User: My target is thiol peroxidase: MSQERSGVATFKGSPLTLIGPELKVGDQAPDFTLNKDLLTEVNLSDYAGKVKLISVVPSLDTGVCDAQTRRFNEEAASLGENVVILTVSADLPFAQARWCGAAGVDKVVTLSDYKTNSFGKAYGVLIKEFALDMRSIFVIDANDKITYVEYLAEMTEPPNYETAIQAVKELL

The starting design is a 68-residue minibinder: SRAREIYRRFRRAADRGDYEEAKRLIRELMSYAARGGDETLAEALYFREMFQYAMAVSPELREEFDDI

Co-folded model of the target and the binder:
């Protein structure tokens, strides 16, 4: 039975409930099943050996999420080929692809949590009330150990981009 | 369920172009979902469907979610 965490997240001040554990620096990264497209699923092991920056957004179609994804897409070029940036949302894969095409975003990898909410449950970011994933950032080293975590307390606030990028650079 | 009823009213309002009513129903479903009703993830999927529909149909409805 999944853990419910209250009192840790808000949307415009209104409380939200997160499903799943609170991950900490030093934890082994939980596995996940995410959709790259309608017929293609990926797991954590598909990125073995890479530093993983996981950028989680409620939906690519909204303003803060759009800005977050564009920012990490801009940073991707400077991080090199040993880093993969995974953008996770509960949008359908079709919507993610459409968004990427319209935005000209091609350096991040979009992955969908729509089907089973596997990622949201495992990483403790599934919003019980909305069936969306709460804004968060995870950095995972090449051996699948978590080295940076930011759970956003307020859905409308952006993450700390500079700190997240520095955490990635410290693993290079 | 209550979430389903609010969603159906939202869809009817949006489909007929009554965006003032549709916005009111968006806020109603948000408020209901935030109260943590009797249902679990299944009820939350009505919120997600409403959210995705609003994003697709009209810039005016999208305004309710501009700061996400």
């Amino acid at each position: 039975m999944s853990q419910e965490r209250s009192g840790v997240a808000t949307f415009k001040g209104s409380p939200l409930t997160l499903i799943g554990p609170e991950l900490k620096v030093g934890d082994q990264a939980p596995d996940f099943t995410l959709n790259k497209d309608l017929l293609t699923e990926v797991n954590l092991s598909d990125y073995a050996g890479k530093v993983k920056l996981i950028s989680v957004v409620p939906s690519l179609d909204t303003g803060v999420c759009d800005a977050q994804t564009r920012r990490f897409n801009e940073e991707a070029a400077s991080l090199g080929e040993n880093v993969v940036i995974l953008t996770v949302s509960a949008d359908l894969p079709f919507a993610q692809a459409r968004w990427c095409g319209a935005a000209g975003v091609d350096k991040v990898v979009t992955l969908s949590d729509y089907k089973t909410n596997s990622f949201g449950k495992a990483y403790g970011v599934l919003i019980k009330e909305f069936a969306l994933d709460m804004r968060s950032i995870f950095v995972i080293d090449a051996n699948d150990k978590i080295t940076y975590v930011e759970y956003l307390a307020e859905m409308t606030e952006p993450p700390n981009y500079e700190t997240a990028i520095q955490a990635v650079k410290e693993l290079l | 369920s209550r979430a389903r009823e609010i969603y159906r009213r939202f869809r009817r309002a949006a489909d007929r172009g009554d965006y003032e009513e549709a916005k009111r129903l968006i806020r109603e479903l948000m408020s209901y979902a935030a109260r943590g009703g009797d249902e679990t993830l299944a009820e939350a999927l009505y919120f997600r469907e409403m959210f995705q529909y609003a994003m697709a149909v009209s810039p005016e409805l999208r305004e309710e979610f501009d700061d996400i």

How does it sit on the target?

Advisor: All structures and binding outcomes here are computed, with no affinity measurements behind them. The binder's third helix lies against target loops, with Ala44, Phe47 and Arg48 along the target's Glu129 to Leu132 stretch. Met30, in its second helix, touches target Phe11, and its tail anchors through Asp67 and Ile68.

User: What does A44W+M55K+D67E do?

Advisor: Ala44 rests on target Glu129, Phe130 and Ala131, Met55 touches target Asp61, and Asp67 salt-bridges target Lys12. Predicted affinity falls sharply. No reliable pose emerges; tryptophan may be too bulky, but the mutations aren't separated.

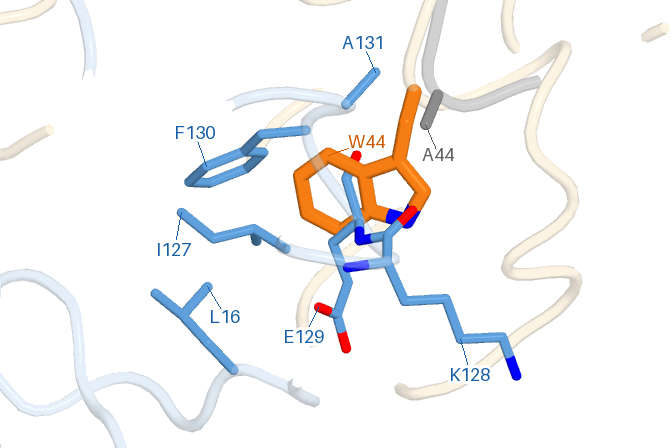
A44W overlaid on the earlier pose, old side chain gray and new orange, with target residues including Glu129, Phe130 and Ala131 in blue. Here and below, any dashes link polar atoms that lie close in one sampled model; the text follows the consensus of the predictions, so the two can differ.

User: And A44Y+I68N?

Advisor: Besides Ala44, this replaces Ile68, which nestles against target Phe11, Pro58, Thr62 and Met155. The pair is expected to hurt badly. The binder's placement becomes uncertain, perhaps through crowding at 44, lost hydrophobic packing at 68, or both.

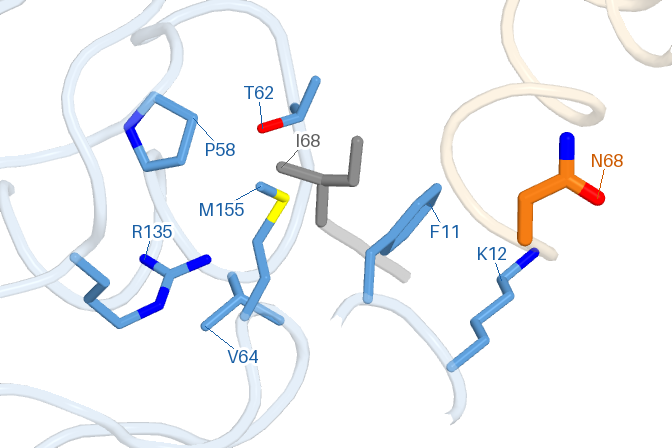
I68N overlaid on the earlier pose, near target Phe11, Pro58, Thr62 and Met155.

User: What about A34L?

Advisor: Ala34, in the second helix, only grazes target Pro15 and Glu129. Predicted affinity rises sharply, making this the parent sequence. Leucine reaches target Ser14 and Phe130, probably filling space alanine leaves empty.

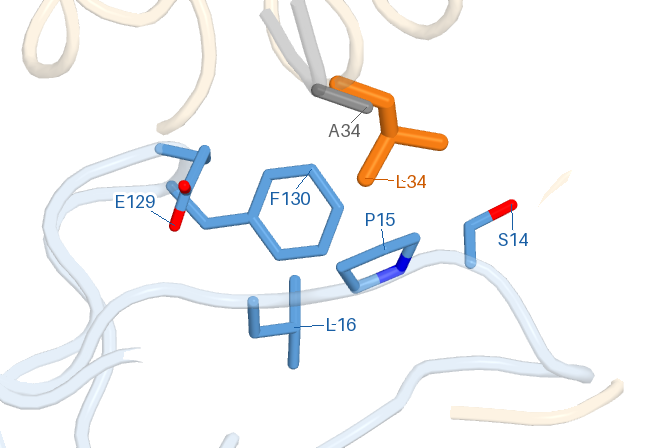
A34L beside target Ser14, Pro15 and Phe130.

User: How does F47K+R48V+I68L fare?

Advisor: Phe47 leans on target Phe130, Arg48 hydrogen-bonds to the target backbone at Tyr114 and Ala131, and Ile68 holds the tail. The variant scores far below the parent sequence. Without a dependable pose, no single mutation can be blamed.

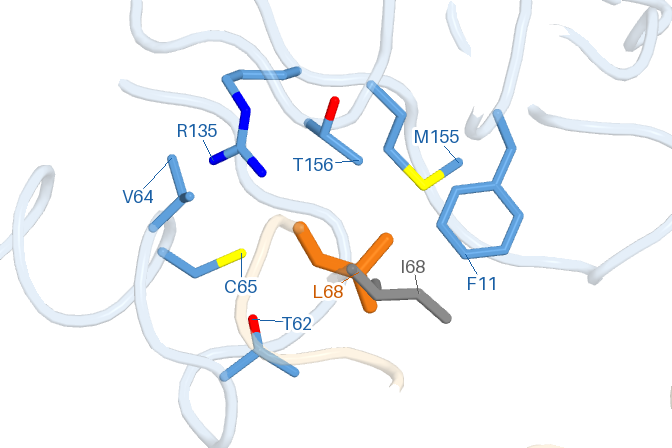
I68L near target Phe11, Thr62 and Met155.

User: And A44V+R48L?

Advisor: Ala44 touches target Glu129 and Phe130, while Arg48 lies against target Ala90, Tyr114, Ala131 and Leu132. This is predicted to impair binding severely. Val44 meets target Ala131, and Leu48 retains only target Leu132. Leucine's side chain cannot replace arginine's hydrogen bonds, and valine may crowd the loop.

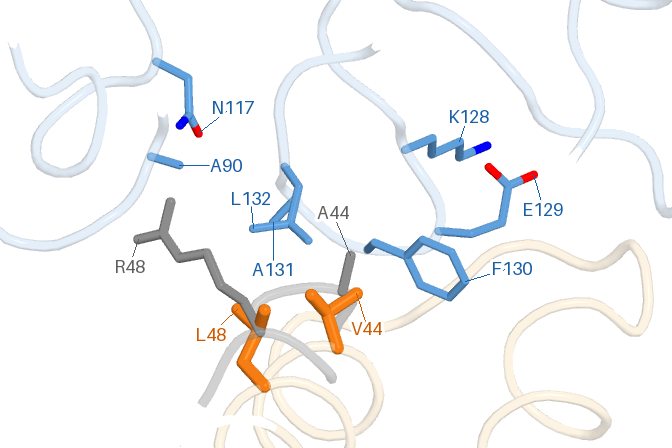
R48L and A44V with target Phe130, Ala131 and Leu132.

User: What does A44I do alone?

Advisor: Ala44 sits against target Glu129 and Phe130. The mutation is expected to reduce affinity greatly. No convincing pose results, suggesting too little room for a branched side chain.

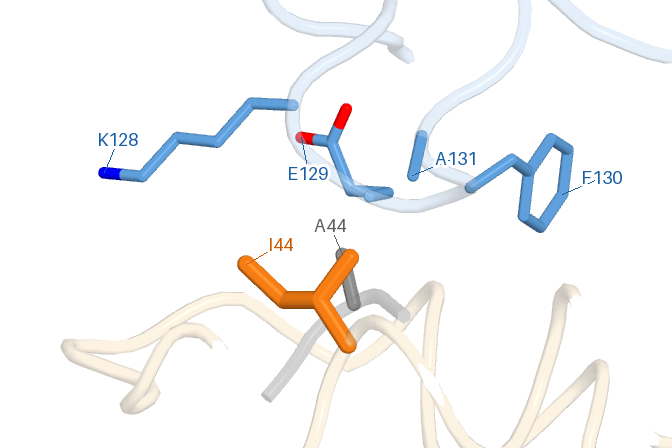
A44I facing target Lys128 through Ala131.

User: What happens with E39L?

Advisor: Glu39, in a binder loop, hydrogen-bonds through its backbone to target Lys128. Predicted affinity rises, and the mutation is kept. Leucine lies against target Glu129; removing a negative charge beside that glutamate plausibly helps.

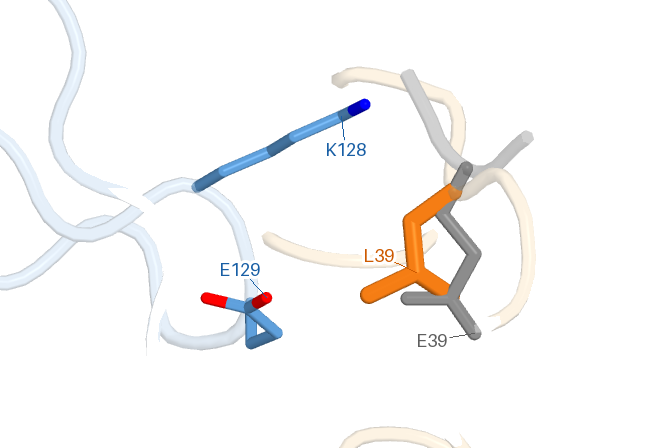
E39L beside target Lys128 and Glu129.

User: And A33H+L39Y+D67H?

Advisor: Ala33 skims target Glu129 and Phe130, Leu39 touches that glutamate, and Asp67 pairs with target Lys12. This round scores below the parent sequence. His33 hydrogen-bonds to the backbone of target Glu129 and Tyr39 keeps the packing there, but His67 loses the salt bridge, a possible cause.

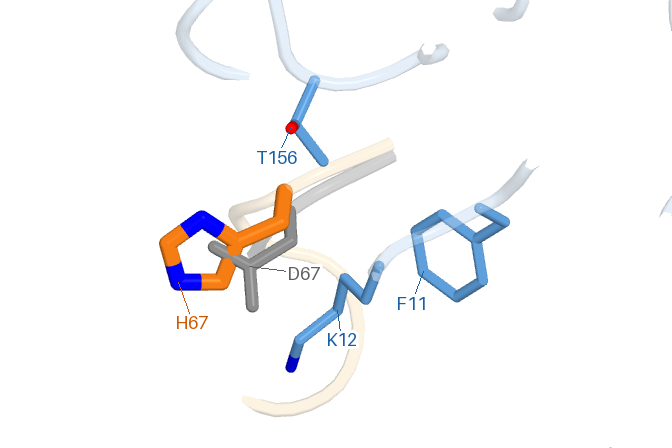
D67H near target Phe11, Lys12 and Thr156.

User: How about R48Y?

Advisor: Arg48 now hydrogen-bonds to target Asn117 as well as the target backbone. Predicted affinity falls steeply. The complex cannot be placed reliably; a rigid ring probably cannot reproduce arginine's reach and hydrogen bonding.

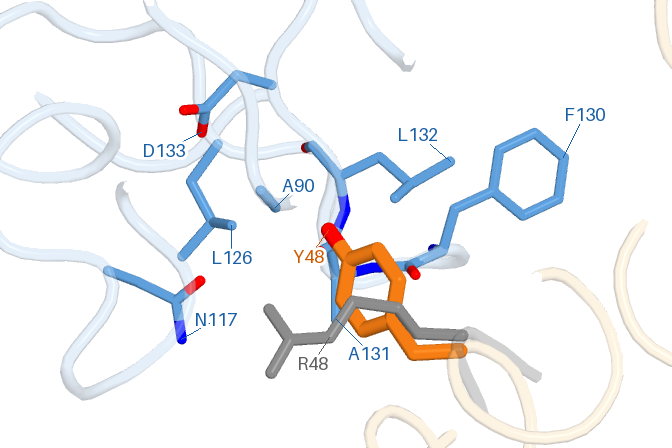
R48Y overlaid on the earlier pose, near target Ala90, Asn117, Ala131 and Leu132.

User: And A44I on the current parent sequence?

Advisor: Here Ala44 only brushes target Lys128 through Ala131. The mutation is again expected to hurt badly. Isoleucine contacts target Ala131, while the binder's Arg48 loses target Tyr114 and Leu132, as though the bulk levers the helix away.

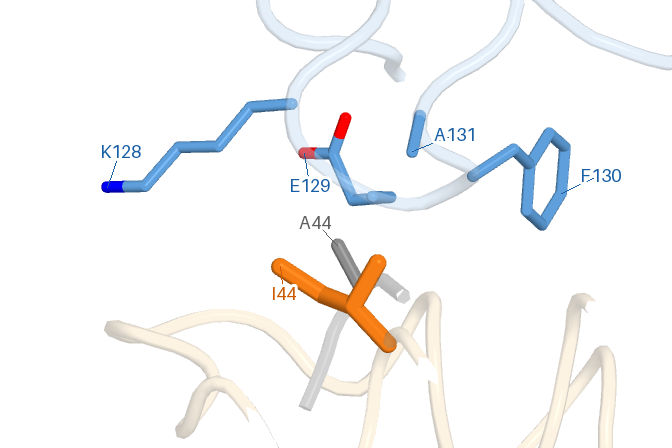
A44I alongside target Lys128, Glu129, Phe130 and Ala131.

User: What does R62K do?

Advisor: Arg62, in the fourth helix, rests on target Asp61 and hydrogen-bonds to its backbone. Predicted affinity is essentially unchanged, so arginine stays. Lysine loses the packing but keeps the bond, which may suffice.

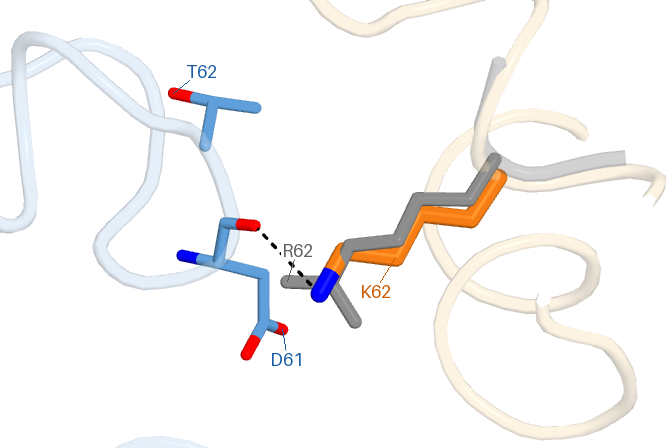
R62K beside target Asp61 and Thr62.

User: And D38V+A44G?

Advisor: Asp38, in the binder's loop, hardly reaches target Lys128, and Ala44 grazes the same target loop. The pair is expected to enhance affinity, and both carry forward. Val38 settles against target Glu129, while Gly44 makes little contact. Shedding negative charge or allowing a closer approach could each contribute.

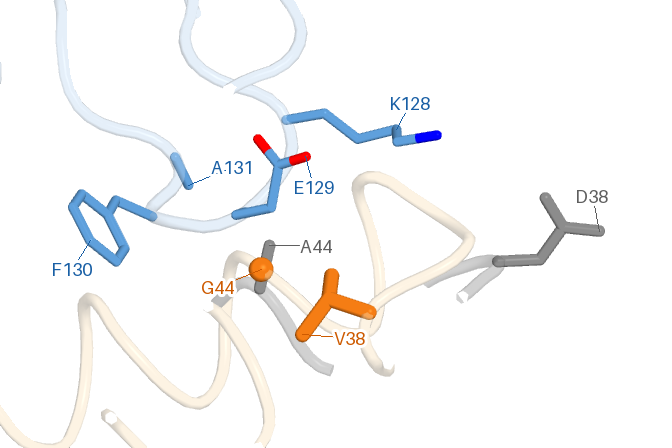
A44G and D38V with target Lys128 through Ala131.

User: What about L39K+F51M+D66M?

Advisor: Leu39's backbone bonds to target Lys128, Phe51 touches target Ser59 and Thr62, and Asp66 scarcely meets target Thr62 and Gly63. Together they are predicted to improve binding, and all join the parent sequence. Lys39 keeps the bond, Met51 contacts target Leu132, and Met66 lies on target Thr62 with a backbone bond to target Gly63. Flexible hydrophobic side chains may fit better, though no mutation is isolated.

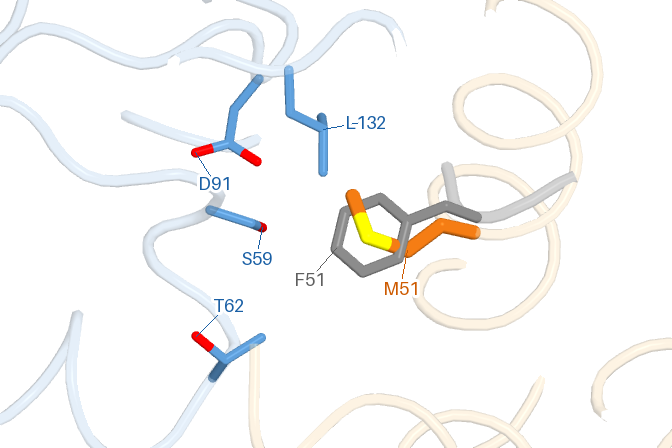
F51M among target Ser59, Thr62, Asp91 and Leu132.

User: How does G44V fare?

Advisor: Gly44 lightly brushes target Lys128 through Ala131. Valine scores far below it. The new side chain presses on target Phe130 and Ala131, while the binder's Val38, Lys39 and Leu41 lose contacts, again suggesting a wedge.

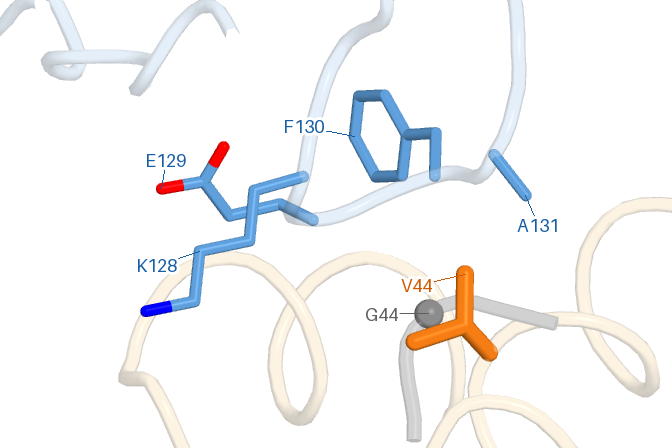
G44V facing target Lys128 through Ala131.

User: And V38P+K39Y?

Advisor: Val38 touches target Glu129, and Lys39's backbone bonds to target Lys128. Predicted affinity holds about level, and neither mutation is kept. Pro38 has no stable contact, but Tyr39 adds packing and a hydrogen bond at target Glu129, possibly compensating.

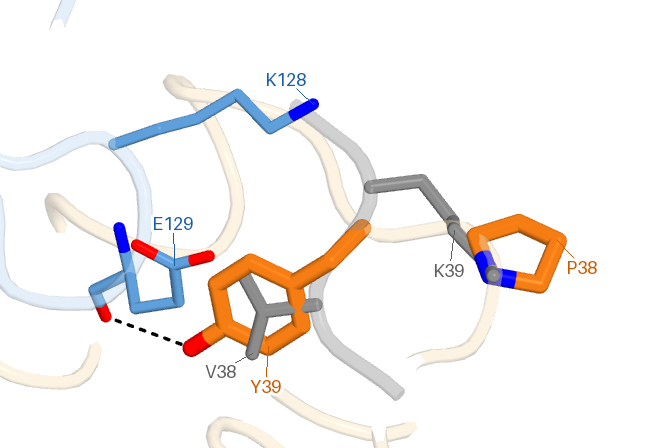
K39Y and V38P beside target Lys128 and Glu129.

User: What happens with M66L?

Advisor: Met66 contacts target Thr62 and bonds backbone to backbone with target Gly63. Leucine scores about the same, so methionine stays. Only the backbone bond persists, suggesting the packing matters little.

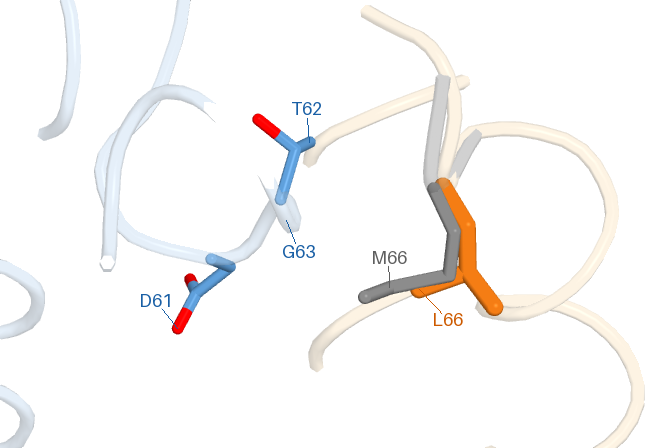
M66L near target Asp61, Thr62 and Gly63.

User: Which design comes out best?

Advisor: The best carries A34L+D38V+E39K+A44G+F51M+D66M, with predicted affinity far above the start and a confidently modelled interface: SRAREIYRRFRRAADRGDYEEAKRLIRELMSYALRGGVKTLAEGLYFREMMQYAMAVSPELREEFMDI

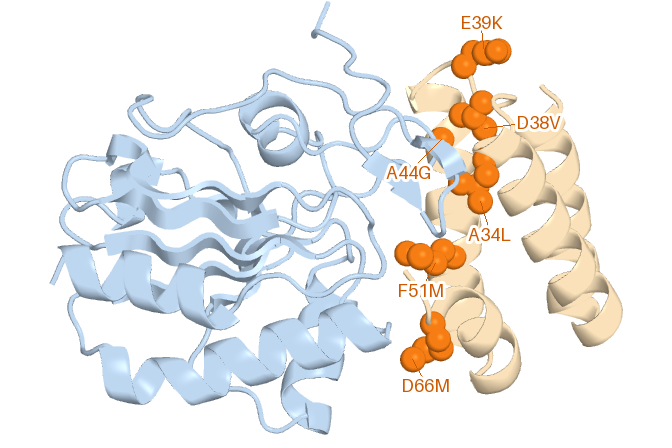
The final complex, target pale blue and binder pale orange, with side chains that differ from the start as orange spheres.

User: What does this target want from a binder?

Advisor: The predictions favor arginine at binder position 48, hydrogen-bonding to target Tyr114, Asn117 and Ala131, and leucine at 34, against target Phe11, Ser14 and Phe130. Position 44 should stay tiny, glycine or alanine: every variant with something larger scores far lower.

They also favor avoiding acidic side chains at 39, and perhaps 38, near target Glu129. Evidence from combined mutations more tentatively supports the binder's Phe47 against target Phe130, hydrophobic side chains at 51 and 66, and a tail that keeps Asp67 paired with target Lys12 and Ile68 tucked against target Phe11, Pro58 and Met155.